# Reshaping a minibinder's interface with TusB

The surface that this 67-residue minibinder covered was a largely hydrophobic patch, formed by a helix and the neighbouring strands and edged with acidic side chains. It belonged to the sulfurtransferase complex subunit TusB from a Candidatus Bathyarchaeota archaeon. Every structure and every change in binding described here was predicted, and none was measured.

Target sequence: MKYLLIVSRILNGDFSKLILKLINECELKIYLVGDGVYNIKMVRIPFFTACRNDLEMRGVKADGLSSEEFYDRLVWDLMEWCDKVVFI

Starting binder: SDREKRREILREILELYFEGGATPSELREKAEELAEELGLSEDDYEIVLEYIAIIFGNDAVEEFLNQ

A model of the two together, with the target as the first chain:
Amino acid sequence: MKYLLIVSRILNGDFSKLILKLINECELKIYLVGDGVYNIKMVRIPFFTACRNDLEMRGVKADGLSSEEFYDRLVWDLMEWCDKVVFI
Amino acid sequence: SDREKRREILREILELYFEGGATPSELREKAEELAEELGLSEDDYEIVLEYIAIIFGNDAVEEFLNQ
Repeated sequence: MKYLLIVSRILNGDFSKLILKLINECELKIYLVGDGVYNIKMVRIPFFTACRNDLEMRGVKADGLSSEEFYDRLVWDLMEWCDKVVFI
Repeated sequence: SDREKRREILREILELYFEGGATPSELREKAEELAEELGLSEDDYEIVLEYIAIIFGNDAVEEFLNQ
């Protein structure tokens, strides 16, 4: 099963457990948008795709895609790749 | 293609939601406008509306996290 996580808020300390559960049971893609980019600093996220504009606006140092590339890939994964999507 | 049209509309909608802070009503109005402009069929437009509804289904997020 292919899961798409779209994370727009800061999660508590159980986020790593959620990711580990999904990685062990499913194929997983994680997109960080808005305040969700703060999760990079607060938890160990093994892999993610982040919006560069959101990273820069919040002073979070990480690799990100331009907004155009970010939303192009997100929509493709939402429509064509995933079996389940979770907005967090 | 109709798939490309759906992707284009959803890209605009998600960007407007996350970066522009649009309300659900504004998102639906924009989706309808784009569907007309791009000539999207009613069946394909209903598919776009289903994705927009997913954006606003936050109860599933809380249930998922509490499992």

In the starting model, the binder's first helix lay along target Tyr71, Leu74, Val75 and Met79 and formed salt bridges with target Asp72 and Glu80. Its third helix met target Leu78, Met79 and Phe87. Each variant was made from, and compared with, the current lead, meaning the best design up to that point. All replacements were in the binder.

## The first helix and the C-terminal end

The first variant combined Arg7→Val, Leu14→Phe and Glu62→Tyr. Arg7 had rested against target Val75, Trp76 and Met79 while pairing with Glu80. Leu14 had touched target Tyr71 and Leu74, and Glu62, in the fourth helix, had grazed target Arg9.

Computed binding went down, and the binder could not be placed reliably. A lost salt bridge or crowding at position 14 could have contributed, but the effects could not be separated.

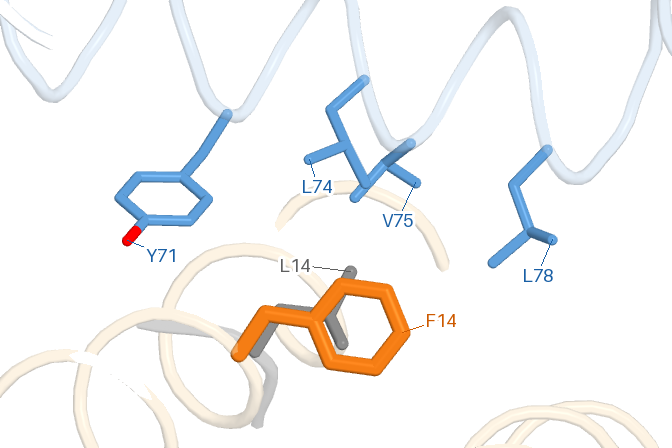
Leu14→Phe near target Tyr71, Leu74, Val75 and Leu78, with the old side chain in gray, the new one in orange and target residues in blue. Throughout, dashed lines are the polar contacts of just the one model drawn; the text follows the consensus of the predictions, so the two can differ.

Gln67→Asn shortened the binder's terminal residue, which had no lasting contact with the target. Computed binding stayed about the same. Asparagine found no partner either, and glutamine was retained.

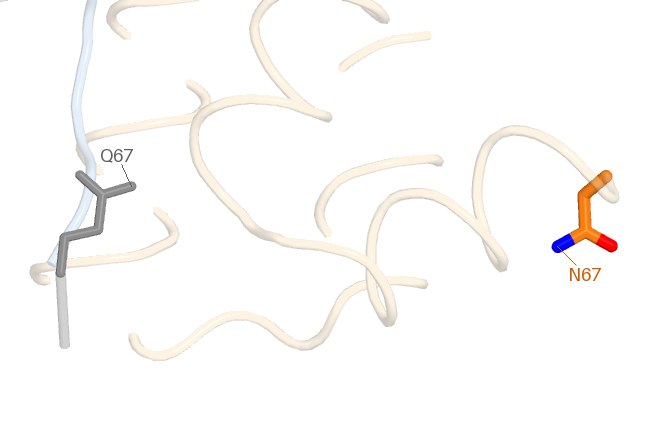
Gln67→Asn, with the old binder laid onto the new pose and no target residue close enough to draw.

In the fourth helix, Val61→Phe enlarged a side chain that had only brushed target Val86. There was little change in computed binding, and the starting design remained the current lead. The ring made no stable contact, and a new hydrogen bond from binder Tyr51 to the backbone of target Met79 brought no evident benefit.

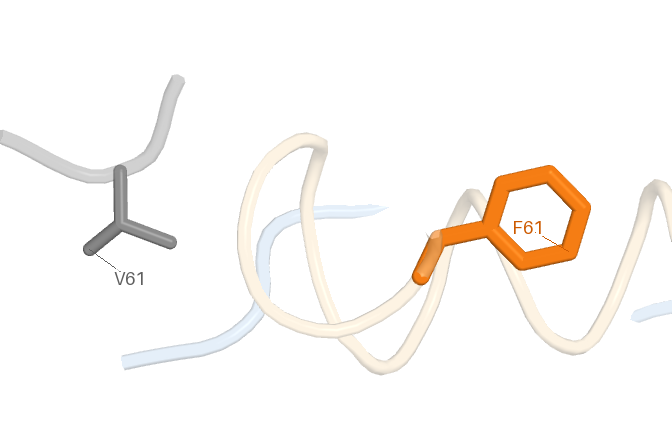
Val61→Phe, with the old binder overlaid on the new pose and no target residue within drawing range.

## The third helix and the surface around target Tyr71

Tyr51→Ile exchanged an aromatic residue of the third helix that had lain against target Leu78 and Met79. Computed binding went down. No dependable pose emerged, so the reason was uncertain, but the shorter, branched isoleucine may have been unable to cover the same surface.

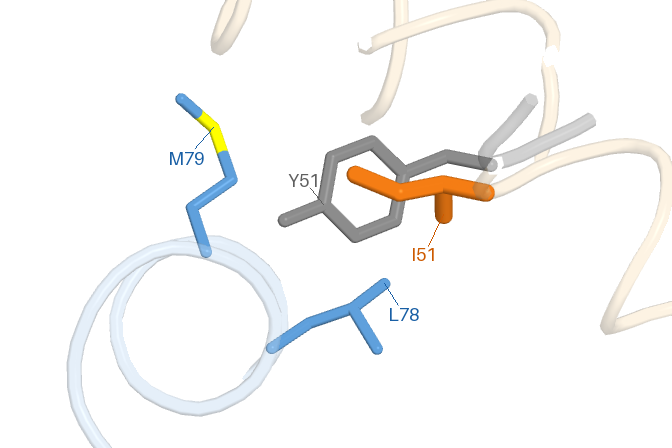
Tyr51→Ile beside target Leu78 and Met79.

One turn along, Ile54→Ala trimmed a side chain that had leaned on target Phe87. Computed binding went up, and this variant became the current lead. Alanine itself only grazed target Val85, but binder Ile55 now reached that valine, and binder Phe56 met target Phe87. Removing bulk probably let the helix settle so that these neighbours fitted better.

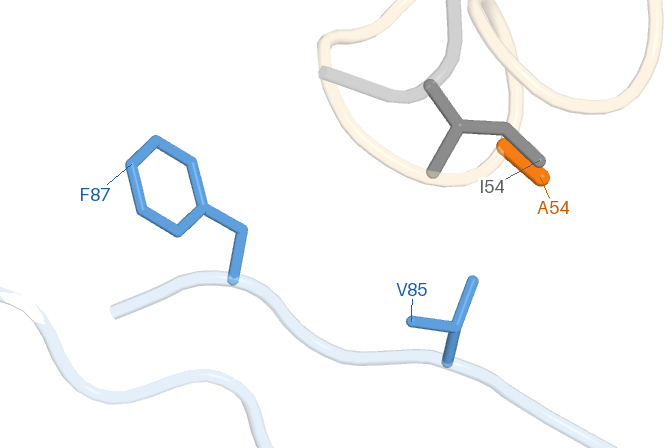
Ile54→Ala beside target Val85 and Phe87.

Leu10→His, Glu15→Ala and Glu19→Asp were made together in the first helix. Leu10 had touched target Val75 and Met79, and both glutamates had lain against target Tyr71. Glu19 had also hydrogen-bonded to target Ser67, close to the like charge of target Asp54.

Computed binding went down sharply, leaving no trustworthy model of the complex. Placing polar histidine on a hydrophobic patch was a plausible cause, as was shortening the side chains around Tyr71, but none of these replacements was tested alone.

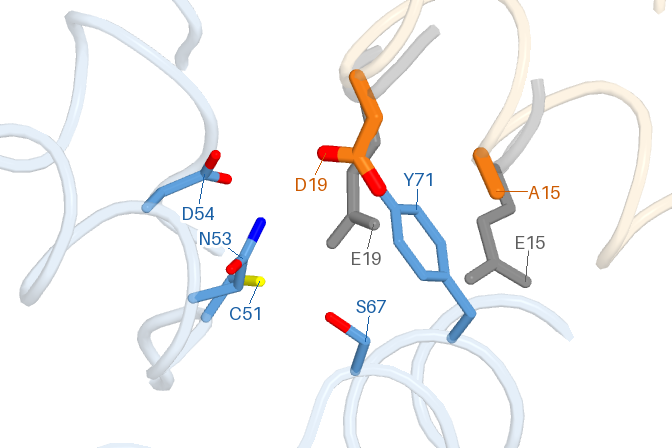
Glu19→Asp and Glu15→Ala with target Cys51, Asn53, Asp54, Ser67 and Tyr71.

Ala54→Leu put a larger side chain where alanine had lightly touched target Val85. Computed binding went down, so alanine stayed. Leucine made no more of that contact, and binder Ile55 lost its hold on Val85. With both isoleucine and leucine faring worse than alanine, position 54 seemed to serve best by leaving room for its neighbours.

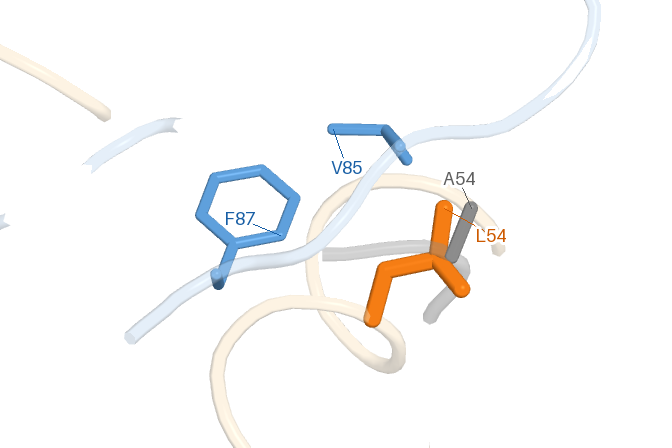
Ala54→Leu beside target Val85 and Phe87.

## Along the first helix

Tyr17→Lys replaced a ring that had made only glancing contact with target Phe87. Computed binding was essentially unchanged, and tyrosine was kept. Lysine had no persistent target contact, suggesting that this position contributed little.

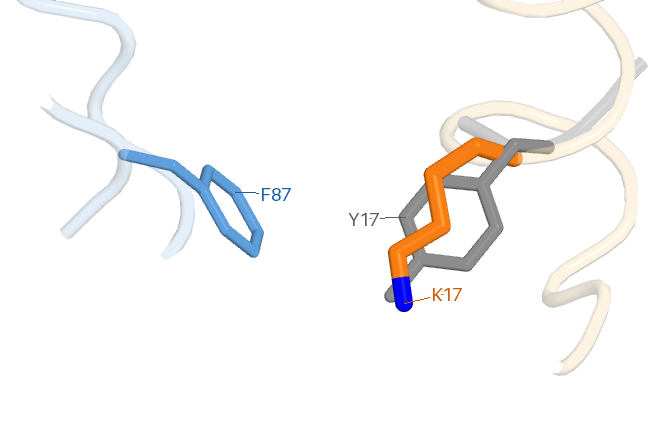
Tyr17→Lys near target Phe87.

Near the start of the helix, Arg6→Met changed a residue that had just reached target Met79. Computed binding went up, and Met6 was carried forward with Ala54. The methionine settled against Met79, while binder Arg3 gained a hydrogen bond to that residue's backbone and binder Arg7 gained contact with target Trp76. A flexible, uncharged side chain probably suited this nonpolar spot better than arginine did.

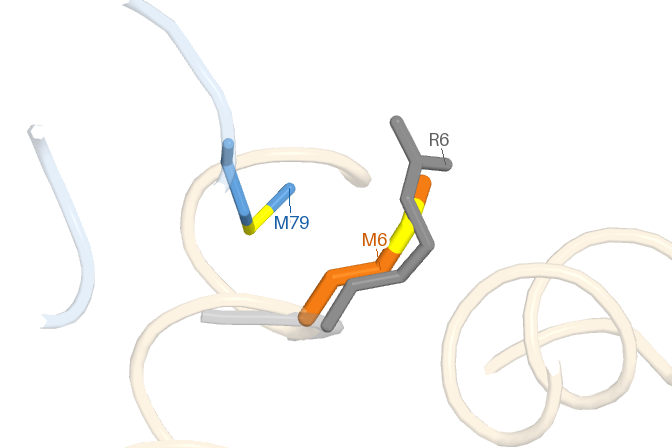
Arg6→Met beside target Met79.

Leu14→Trp introduced a double ring in the middle of the interface, where leucine had rested on target Tyr71. Computed binding went down by a large margin. Tryptophan reached target Ile6, Tyr71, Leu74, Leu78 and Phe87, and binder Ala54 also met Phe87. However, binder Phe18 lost target Ile6 and Phe87, and binder Ile55 lost Ile6. The tryptophan apparently won its contacts by displacing neighbours that had fitted well.

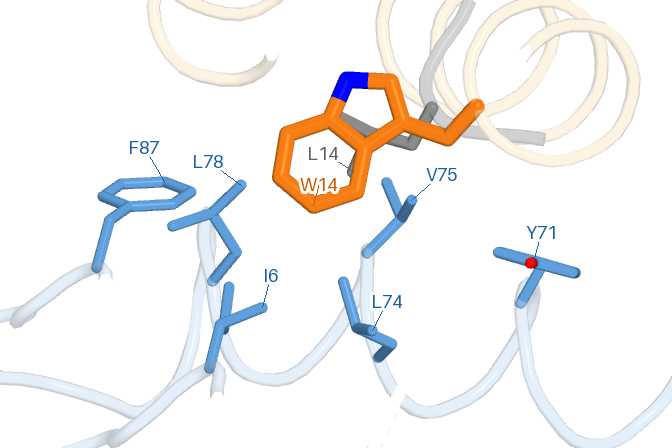
Leu14→Trp among target Ile6, Tyr71, Leu74, Val75, Leu78 and Phe87.

Another variant joined Arg7→Lys, Glu15→Ile and Glu19→Leu. Arg7 had covered target Val75, Trp76 and Met79 and paired with Glu80. The glutamates had flanked target Tyr71, with Glu19 hydrogen-bonded to target Ser67 and close to target Asp54.

Computed binding went up, and all three replacements entered the current lead. Lys7 kept the salt bridge and lay against target Val75, Met79 and Glu80, while binder Arg3 gained packing against Met79. Ile15 and Leu19 both touched target Tyr71, and Leu19 also met target Asn53. Nonpolar cover for the tyrosine and relief of repulsion from Asp54 may have outweighed the lost hydrogen bond, although no single replacement could be credited.

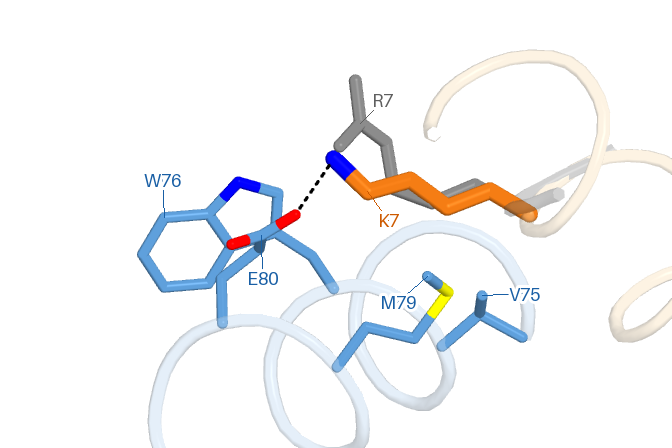
Arg7→Lys with target Val75, Trp76, Met79 and Glu80.

## The strand surface around target Ile6 and Phe87

Phe18→Leu altered the first-helix residue that had spanned target Ile6, Val33, Tyr71 and Phe87. Computed binding went down steeply. Leucine held only Val33 and Phe87, binder Arg11 slipped off target Tyr71, and binder Ile55 lost target Ile6 and Val85. New contacts made by binder Tyr17 and Phe64 did not compensate. In this pose, the ring seemed to fill a space between the target's helix and strands that leucine could not.

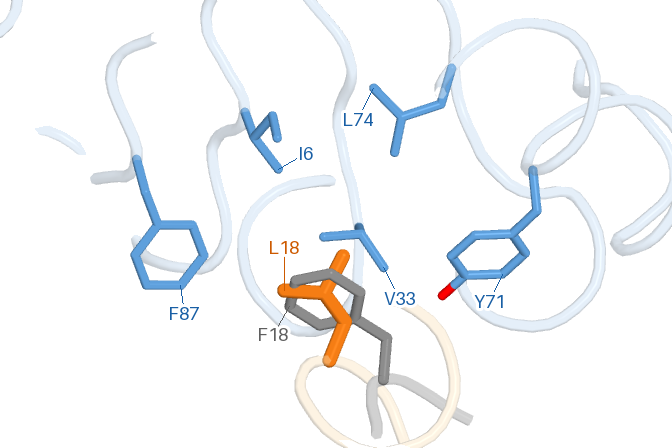
Phe18→Leu among target Ile6, Val33, Tyr71, Leu74 and Phe87.

In the third helix, Ile55→Met exchanged a side chain nestled among target Ile6, Leu78, Val85 and Phe87. Computed binding went down, and the current lead stood. Methionine retained only Ile6, and binder Arg3 lost its packing against target Met79. Both side chains are hydrophobic, so isoleucine's compact, branched shape was the likely advantage in this arrangement.

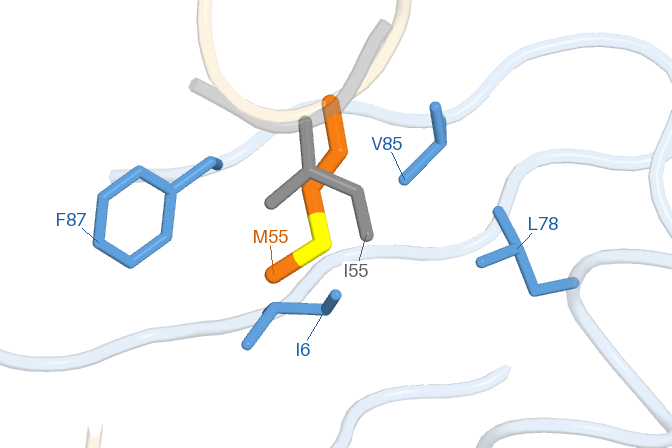
Ile55→Met among target Ile6, Leu78, Val85 and Phe87.

## The periphery and the central patch

Gln67→Asn was tried again on the current lead, whose terminal glutamine still had no regular partner on the target. Computed binding held about level, and the replacement was not kept. Asparagine also stayed free. Packing of binder Arg3 against target Met79 and of binder Leu14 against target Leu74 disappeared at no apparent cost.

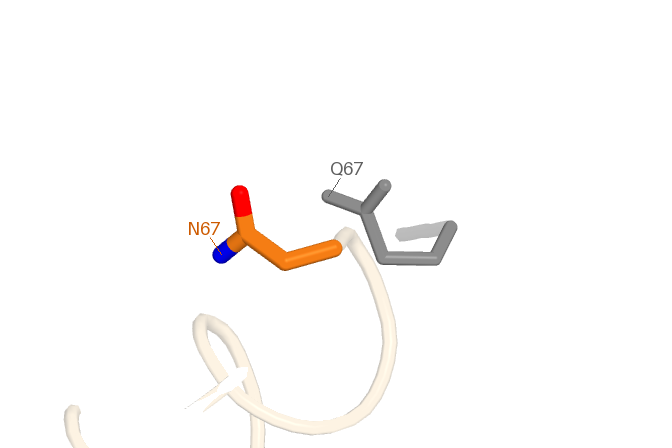
Gln67→Asn, with the old binder superimposed on the new pose and no target residue near enough to show.

Ile52→Val shortened a third-helix residue that had not consistently touched the target. Computed binding hardly moved, so isoleucine remained. Valine was likewise out of contact, and although binder Leu10 gained target Leu78, this made no clear difference.

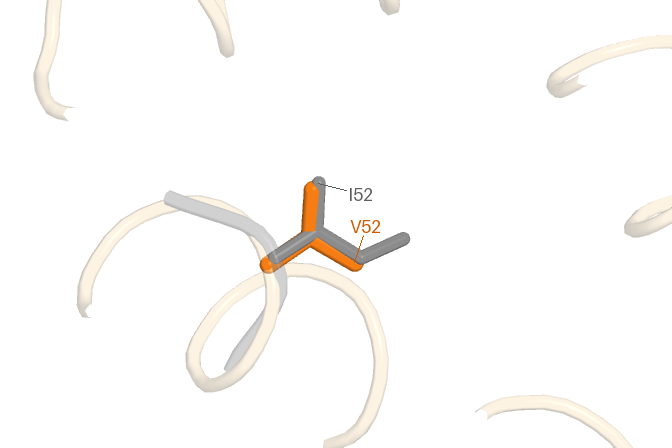
Ile52→Val, with no target residue close enough to draw.

Phe18→Leu, Leu19→Glu and Ile55→Met were then combined. Phe18 had touched target Ile6, Val33, Tyr71 and Phe87; Leu19, target Asn53 and Tyr71; and Ile55, target Ile6, Leu78, Val85 and Phe87.

Computed binding stayed about the same, even though two of these replacements had each lowered it alone. The binder shifted its pose. Leu18 now met target Ile6 and Val33, Met55 met target Phe87, and Glu19 lay against and hydrogen-bonded to target Tyr71, again near Asp54. Binder Arg11 gained target Val75 and a hydrogen bond to the backbone of target Glu68, whereas binder Leu10 lost Val75 and binder Phe56 lost Phe87. The shift may have accommodated side chains that fitted the earlier pose poorly, a reminder that single effects need not add up. The current lead was retained.

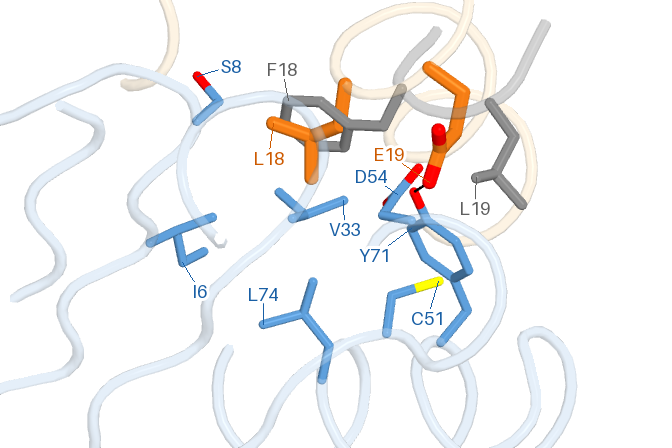
Phe18→Leu and Leu19→Glu with target Ile6, Ser8, Val33, Cys51, Asp54, Tyr71 and Leu74.

Glu63→Ala removed a fourth-helix charge that had no stable partner on the target. Computed binding was much as before, and the variant was set aside. Alanine made no lasting contact either, and binder Arg3 again lost its packing against target Met79 without evident effect.

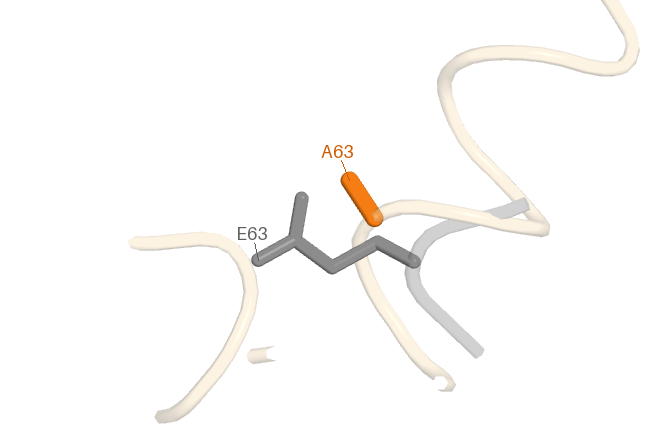
Glu63→Ala, with no target residue within drawing range.

## The interface as a whole

The best design carried Arg6→Met, Arg7→Lys, Glu15→Ile, Glu19→Leu and Ile54→Ala. Its computed binding was far above that of the starting design, and its interface was predicted with confidence.

Best design: SDREKMKEILREILILYFLGGATPSELREKAEELAEELGLSEDDYEIVLEYIAAIFGNDAVEEFLNQ

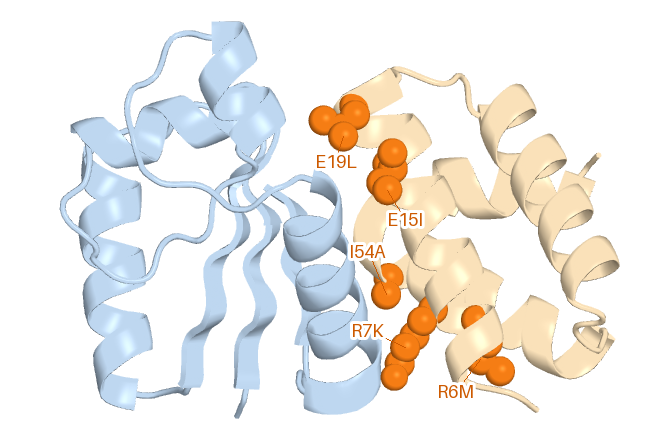
The whole final complex, with the target in pale blue, the binder in pale orange and the side chains that differ from the start as orange spheres.

The predictions favored a closely fitted hydrophobic centre. Binder Phe18 bridged target Tyr71 and the strands, Leu10 and Leu14 lay along the target helix, and aromatic Tyr51 covered target Leu78 and Met79. A small residue at binder position 54 appeared to let branched Ile55 and its neighbour Phe56 reach the strands.

Around that centre, they favored methionine at binder position 6 against target Met79 and, as a set, lysine at 7 with nonpolar residues at 15 and 19 beside target Tyr71. The best design also kept positive charges at the acidic rim, pairing binder Arg3 and Lys7 with target Glu80 and binder Arg11 with target Asp72.

Replacements at binder positions 17, 52, 61, 63 and 67 offered no predicted gain. The predictions argued against tryptophan at 14, bulk at 54, isoleucine at 51, and histidine at 10 together with shorter residues at 15 and 19. Leucine at 18 and methionine at 55 were each disfavored alone, and were tolerated only in a combination that shifted the pose.